A minibinder for a Marinimicrobia RNA methylase domain

The target is a ribosomal RNA adenine methylase transferase N-terminal domain-containing protein from a Marinimicrobia bacterium, possibly just one domain of it: MIFWLIEQLDFWSDAYIMMQREVAERLIADVGTKQYGRISVVTSVYLKKKICLNIPPEVFYPKPKVRSSLVKFTKRTKSIVRDAEFVKFNNLVRTAFSMRRKMIKNTLAGYDFSSEVKNSIDFTRRPETISPKEFAFLTKSIL

The starting design is a 63-residue minibinder: DDDDEKNITRADVREVFRRMYKSLSGKDMSDEDADELMDLLSKGYNLVFLKYGDKAILYIFKQ

The site includes a target strand running from Ser13 to Gln20, a helix bearing Trp4 and Phe11, and a largely nonpolar patch around Leu53, Ile55, Val59 and Phe60. The binder's first strand pairs with the target strand, while its two helices lie against the patch and its surroundings.

Every structure and outcome here is computed, and nothing has been measured. Each mutant is made from the baseline, the best design so far, which is initially the starting design.

1. What does V13L/L50H/Y52Q do? It scores far below the baseline, with no reliable binding pose. In the baseline, the binder's Val13 rests on target Leu53, Ile55 and Val59, while its Leu50 and Tyr52 cover target Trp4. More polar side chains may suit that ring poorly, but any of the three substitutions could be responsible.

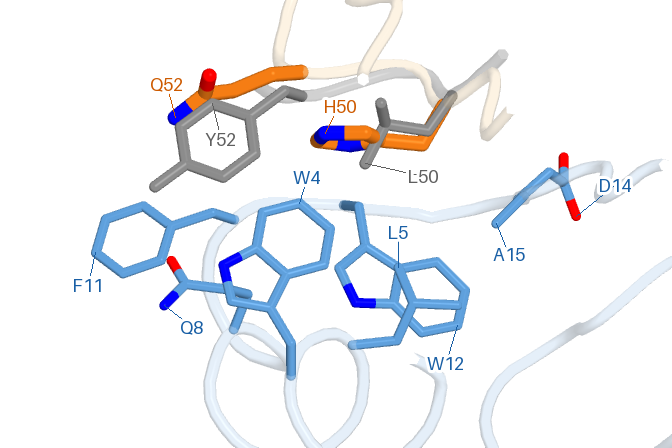
L50H and Y52Q near target Trp4, Phe11 and Ala15, with old side chains in gray, new ones in orange and target residues in blue. Each close-up shows one of several predicted models, with close polar atoms joined by dashes; the description keeps to bonds found in a majority of the models.

2. How does K51I fare? It is predicted to diminish binding sharply, and the binder finds no dependable placement. Its Lys51 makes backbone hydrogen bonds with target Ser13 and Asp14. Isoleucine could in principle make them too, so these contacts do not explain the drop.

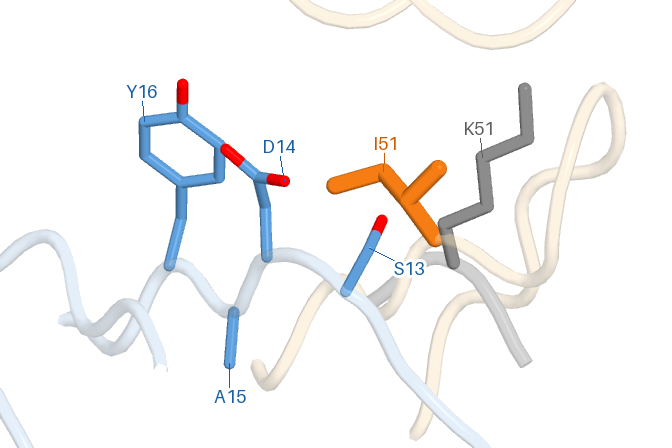
K51I beside target Ser13, Asp14, Ala15 and Tyr16.

3. What happens with F17I? The mutant falls far below the baseline. Phe17, in the binder's first helix, touches target Met18, whereas isoleucine keeps no stable contact. Binder Leu24 also loses target Asp14, and binder Met38 loses target Val59. The shorter, branched side chain probably cannot fill the ring's space.

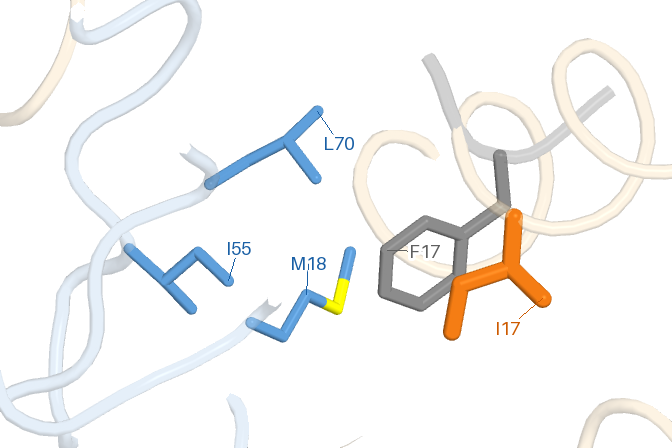
F17I with target Met18, Ile55 and Leu70.

4. Does E5D/L50I/K51V change the prediction? It scores about level with the baseline and is not kept. The binder's Asp5 retains a salt bridge to target Arg21 but drops the other contacts of Glu5. Its Ile50 holds target Trp4 and Ala15 and adds Trp12, and its Val51 preserves the backbone bonds. Lysine is thus dispensable in this combination, and branching alone is unlikely to explain K51I.

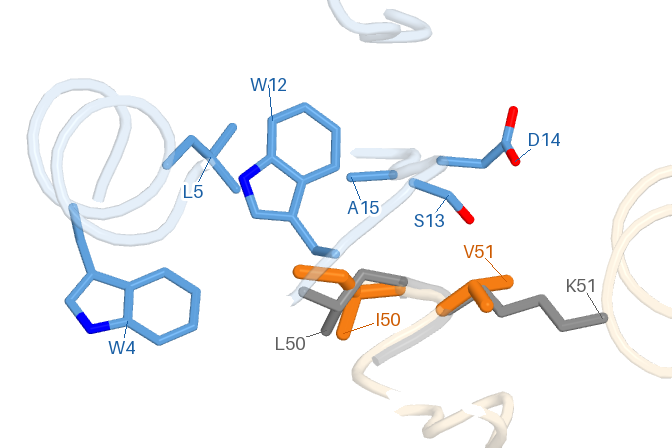
L50I and K51V near target Trp4, Trp12, Ser13, Asp14 and Ala15.

5. Where does E5L/L24F/Y52W land? It scores well below the baseline. The binder's Trp52 adds target Trp12 but gives up tyrosine's hydrogen bond to target Gln8. Leucine at binder position 5 forfeits the salt bridges to target Arg21 and Arg67, and binder Phe24 keeps target Tyr16 but not Asp14. Contacts with target Met18 fade too, so the losses may outweigh what the larger ring gains.

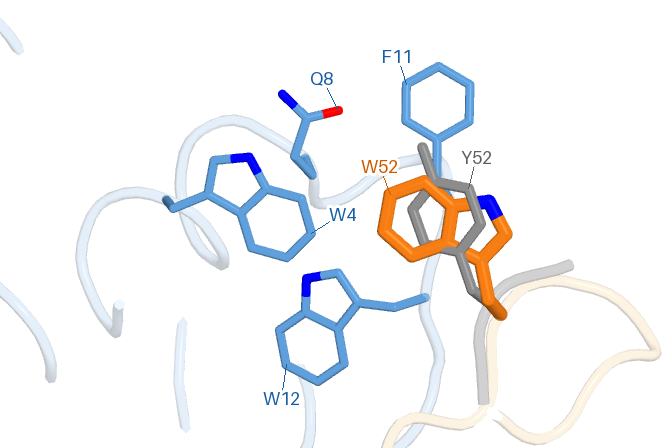
Y52W among target Trp4, Gln8, Phe11 and Trp12.

6. What is the effect of V13R? Predicted binding drops steeply, and no trustworthy pose emerges. The binder's Val13 sits against target Leu53, Ile55 and Val59, a nonpolar surface that probably cannot accommodate a long, charged side chain. Since the mutant containing V13L also fell, size may matter as well as charge.

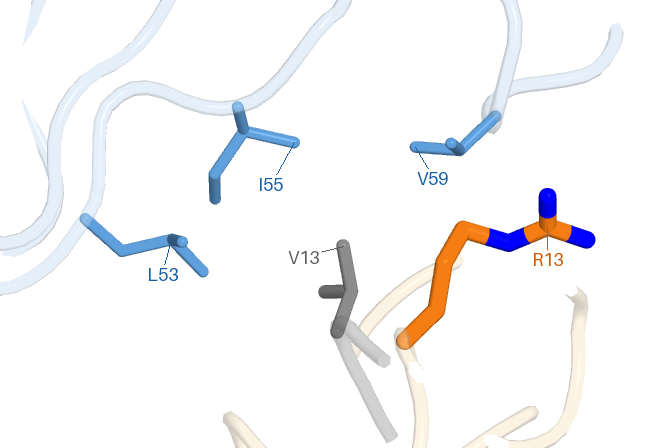
V13R laid onto the earlier design's pose, beside target Leu53, Ile55 and Val59.

7. How does I8M/M20L/Y52K compare? It scores below the baseline. The binder's Met8 adds target Ile55 to its contacts with Leu53 and Pro56, but its Leu20 no longer reaches target Leu70. Binder Lys52 keeps target Phe11 while losing Trp4 and Gln8, and binder Arg10 loses its hydrogen bond to the backbone of target Val59. The cost cannot be assigned to one substitution.

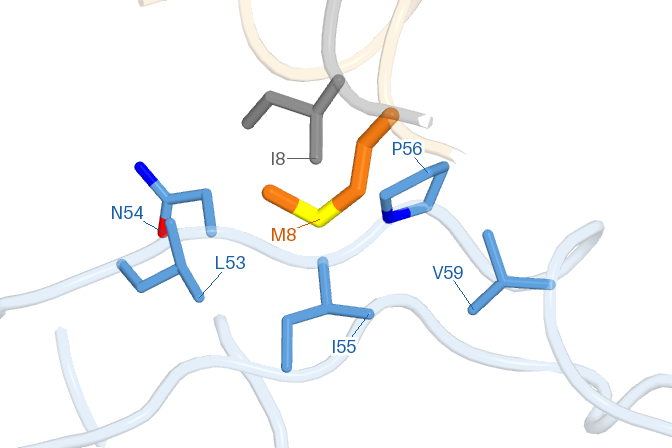
I8M beside target Leu53, Ile55 and Pro56.

8. What comes of D2S/L24I/L50A? It is predicted to diminish binding greatly. Binder position 2 has no lasting contact either way, and binder Ile24 keeps leucine's contacts with target Asp14 and Tyr16. Binder Ala50 still touches target Ala15 but falls short of Trp4. Uncovering that ring is a plausible cause, though it is not tested alone.

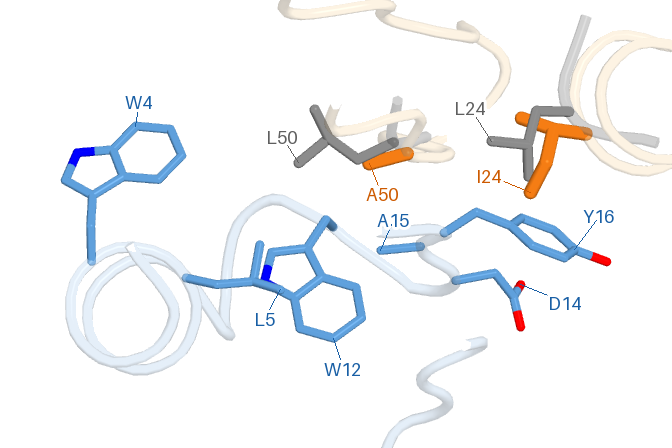
L50A and L24I with target Trp4, Asp14, Ala15 and Tyr16.

9. Does L47I make a difference? Yes, it scores below the baseline. Binder residue 47 keeps its backbone hydrogen bond to target Met18 but stops packing against it, and binder Ile8 loses target Leu53. Isoleucine branches closer to the backbone than leucine, which may leave it poorly shaped to meet the methionine.

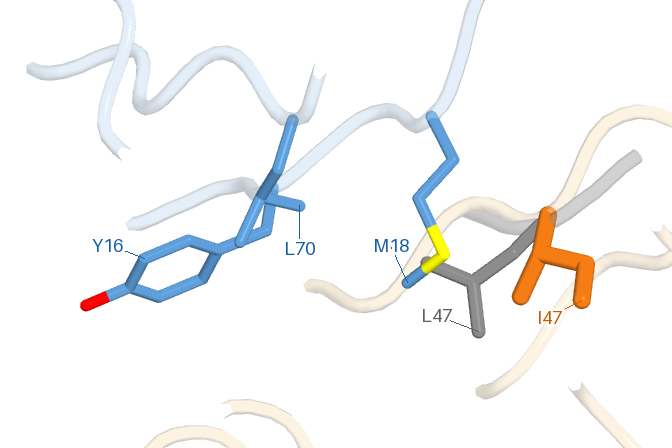
L47I near target Tyr16, Met18 and Leu70.

10. What about R10M/S23L/K51R? This mutant scores far below the baseline, and its pose is uncertain. The binder's Arg10 donates a hydrogen bond to the backbone of target Val59, which a methionine side chain cannot do. Binder Ser23 only grazes target Tyr16, and Lys51 belongs to the paired strand. The lost bond is one possible cause among the three changes.

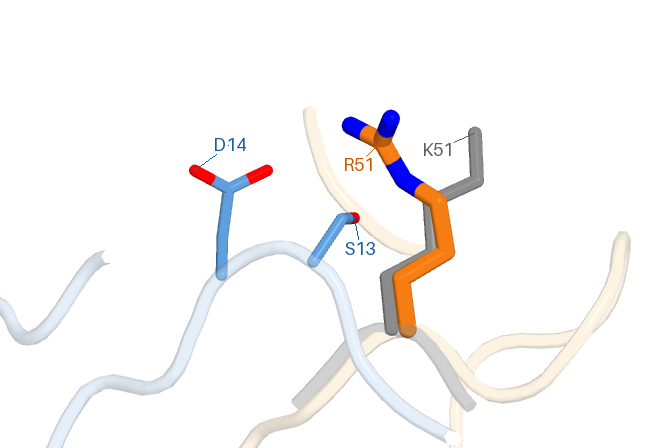
K51R beside target Ser13 and Asp14.

11. How does the binder's strand respond to L47M/F49W/K51Y? The combination is predicted to diminish binding severely, leaving no convincing pose. In the baseline, these positions form backbone hydrogen bonds with target Met18, Tyr16, and Ser13 and Asp14, respectively. Bulkier rings might crowd the pairing, but without a pose that remains a guess.

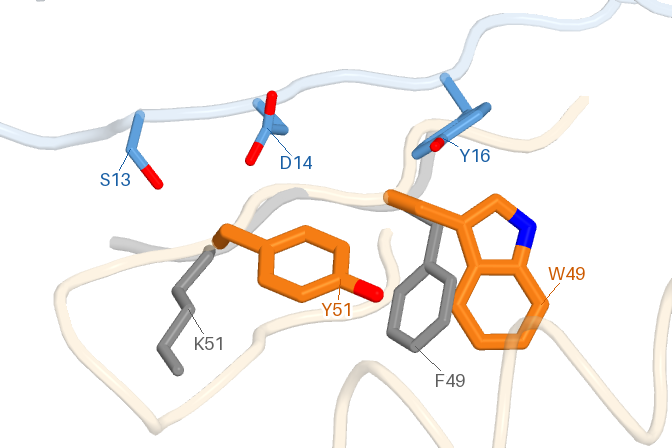
K51Y and F49W along target Ser13, Asp14 and Tyr16.

12. What does N46D bring? It is predicted to boost binding and becomes the baseline. Asn46, in the binder's first strand, merely brushes target Met18, whereas aspartate settles against target Met1 and Met19. Binder Met20 and Phe49 gain contact with target Met18, although some contacts elsewhere lapse. No salt bridge appears, so the benefit may come from a shift in how the strand sits.

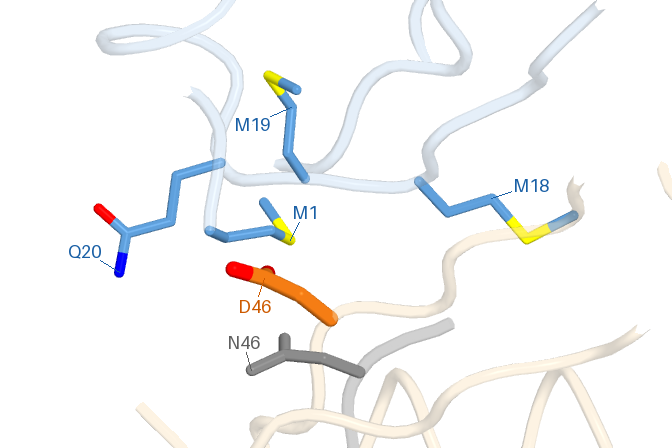
N46D with target Met1, Met18, Met19 and Gln20.

13. How does L41F/S42A/Y52K perform? It scores above the baseline and replaces it, with Asp46 carried along. In the binder's second helix, Phe41 keeps leucine's contacts with target Met18 and Phe60 and extends to Met19 and Ser68, while Ala42 adds target Pro62 to Phe60. Binder Lys52 touches target Phe11 and Trp12, as the baseline's tyrosine does. Fuller nonpolar packing by the helix is a likely explanation, though no substitution is isolated.

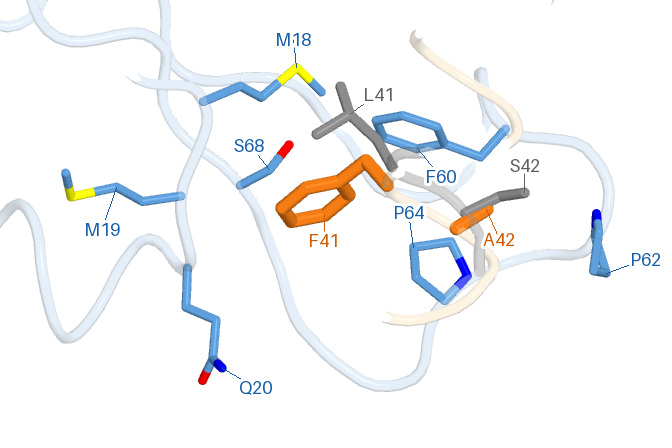
L41F and S42A near target Met18, Met19, Phe60, Pro62 and Ser68.

14. What follows from R10G/F17L/D46G? The mutant scores far below the baseline. The binder's Gly10 gives up arginine's hydrogen bond to target Val59 and its contact with Tyr61. Binder Leu17 loses target Met18, echoing F17I, and binder Gly46 loses target Met1 and Met19. All three side chains shrink, and each may contribute.

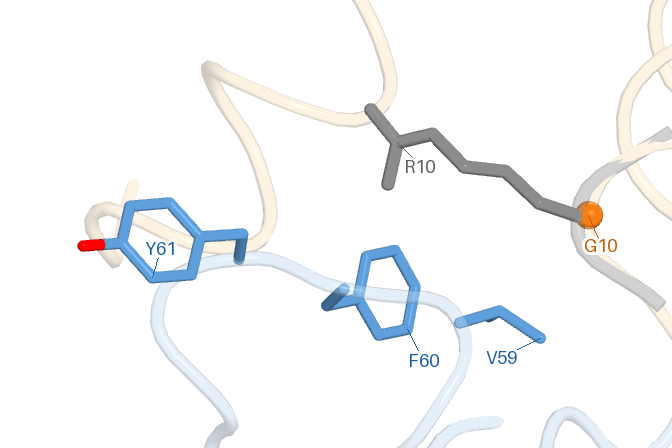
R10G beside target Val59, Phe60 and Tyr61.

15. Does D3I matter? Predicted binding is essentially unchanged, and the baseline stays. Asp3, in the binder's opening loop, has no consistent target contact, and isoleucine only skims target Asn54. The position seems too peripheral for a nonpolar side chain to help.

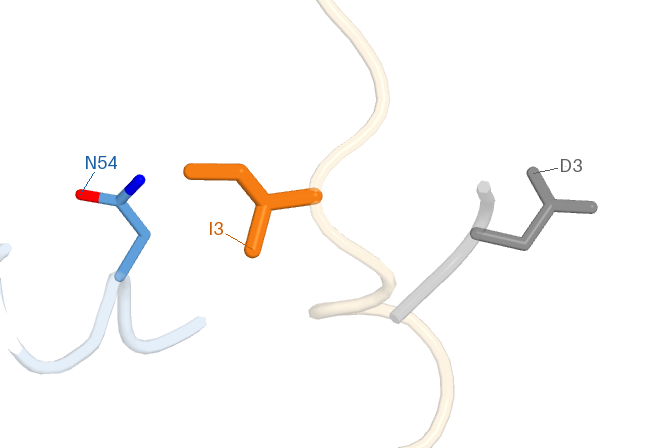
D3I near target Asn54, with the old binder laid onto the new pose.

16. What does Q63N do at the binder's C-terminus? It is predicted to diminish binding. The binder's Gln63 lightly touches target Gln20 and Val66, and the shorter asparagine holds neither. Binder Asp46 also loses target Met19, and binder Leu47 stops packing against target Met18. So faint a terminal contact hardly explains the result, unless it helps position the strand.

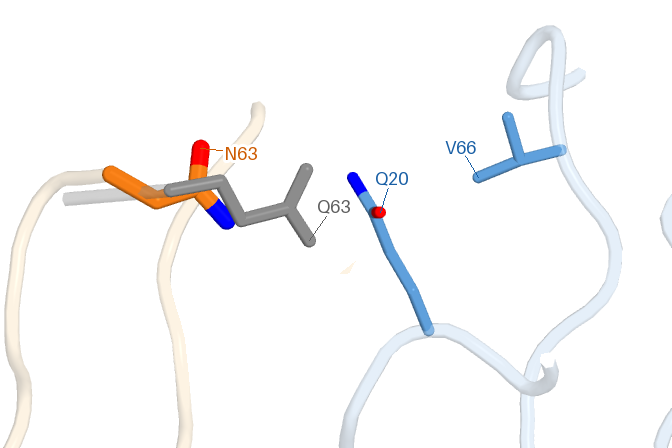
Q63N with target Gln20 and Val66.

17. How does E5W/T9W/L24K turn out? It lands far below the baseline, without a credible pose. Tryptophan cannot keep the salt bridge from binder Glu5 to target Arg21, and another large ring replaces binder Thr9, which scarcely meets target Val59. Lysine brings a charge to where binder Leu24 lies on target Asp14 and Tyr16. These effects cannot be separated.

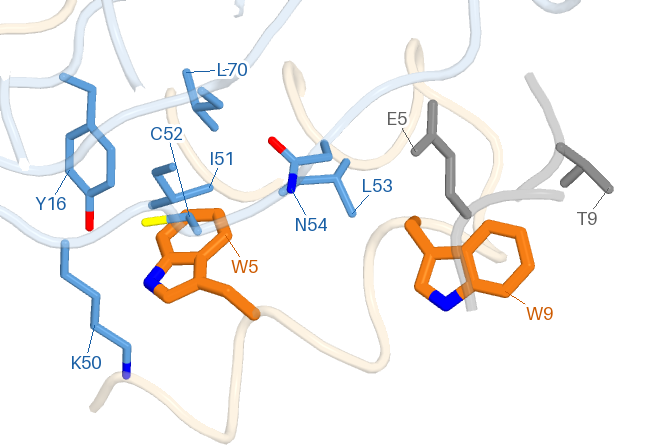
E5W and T9W laid onto the earlier design's pose, near target Cys52, Leu53 and Asn54.

18. What results from M38K? Binding is predicted to diminish markedly, and the model cannot place the binder with confidence. Met38, in the binder's second helix, rests on target Phe60. Lysine is similarly long and flexible, so its charge is the likely difficulty at this nonpolar spot.

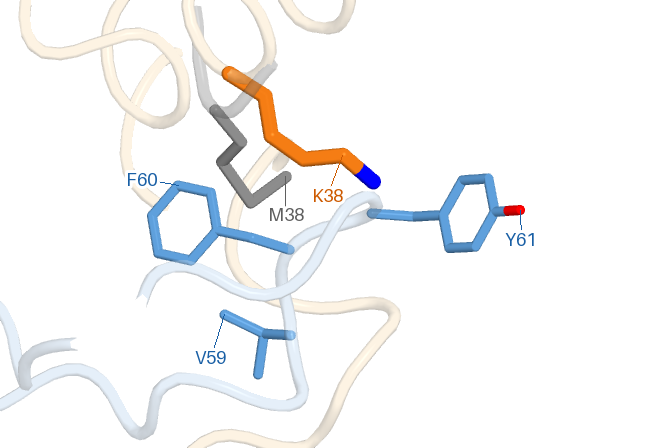
M38K beside target Val59, Phe60 and Tyr61.

19. Where does D46V stand? It scores below the baseline. The binder's Asp46 lies against target Met1 and Met19, while valine makes only glancing contact with target Ile17 and Met18. Binder Leu47 also loses its packing on target Met18. Nearby methionines apparently do not guarantee that a nonpolar residue fits, and aspartate may simply position this end of the strand better.

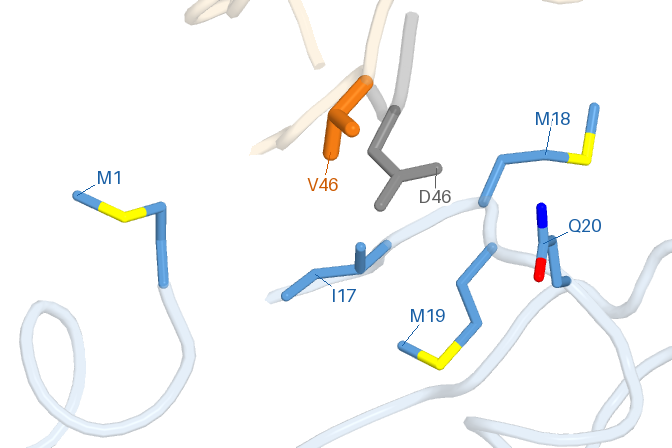
D46V near target Met1, Ile17, Met18 and Met19.

The best design overall is mutant 13, which carries L41F/S42A/N46D/Y52K. It scores far above the starting design and has a confidently predicted interface: DDDDEKNITRADVREVFRRMYKSLSGKDMSDEDADELMDLFAKGYDLVFLKKGDKAILYIFKQ

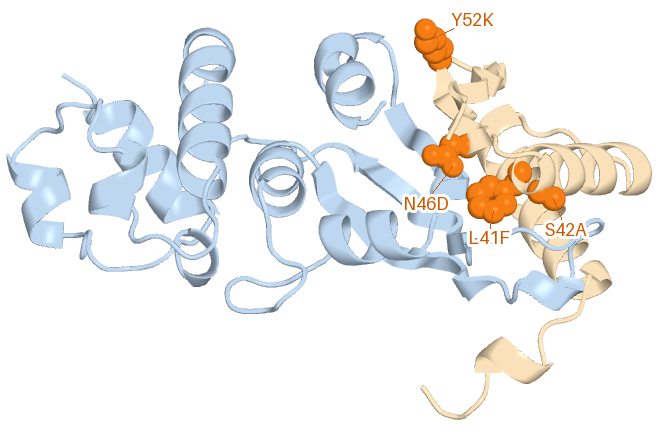
The whole final complex, with the target in pale blue, the binder in pale orange and the side chains that differ from the start as orange spheres.

For this target, the predictions favor a paired strand flanked by closely fitted nonpolar side chains. Binder residues 47, 49 and 51 supply backbone hydrogen bonds to target Met18, Tyr16, Ser13 and Asp14. On that strand, position 46 does best with aspartate, and position 47 prefers leucine to isoleucine. Position 50 appears to need enough nonpolar bulk, from leucine or isoleucine, to reach target Trp4.

In the binder's helices, the predictions favor a small, nonpolar Val13 against target Ile55, an aromatic Phe17 against target Met18, and an uncharged Met38 against target Phe60. Phe41 and Ala42 extend this packing, though their support comes only from a combination with Lys52. At the edges, an acidic residue at binder position 5 facing target Arg21 and an arginine at position 10 reaching target Val59 look worth keeping, again on evidence from combined substitutions.

The predictions argue against positive charge at binder positions 13 and 38, smaller aliphatic side chains at 17, isoleucine at 51 and asparagine in place of Gln63. They also caution against adding bulk or nonpolar character for its own sake, since the side chain's shape has to suit the surface it meets.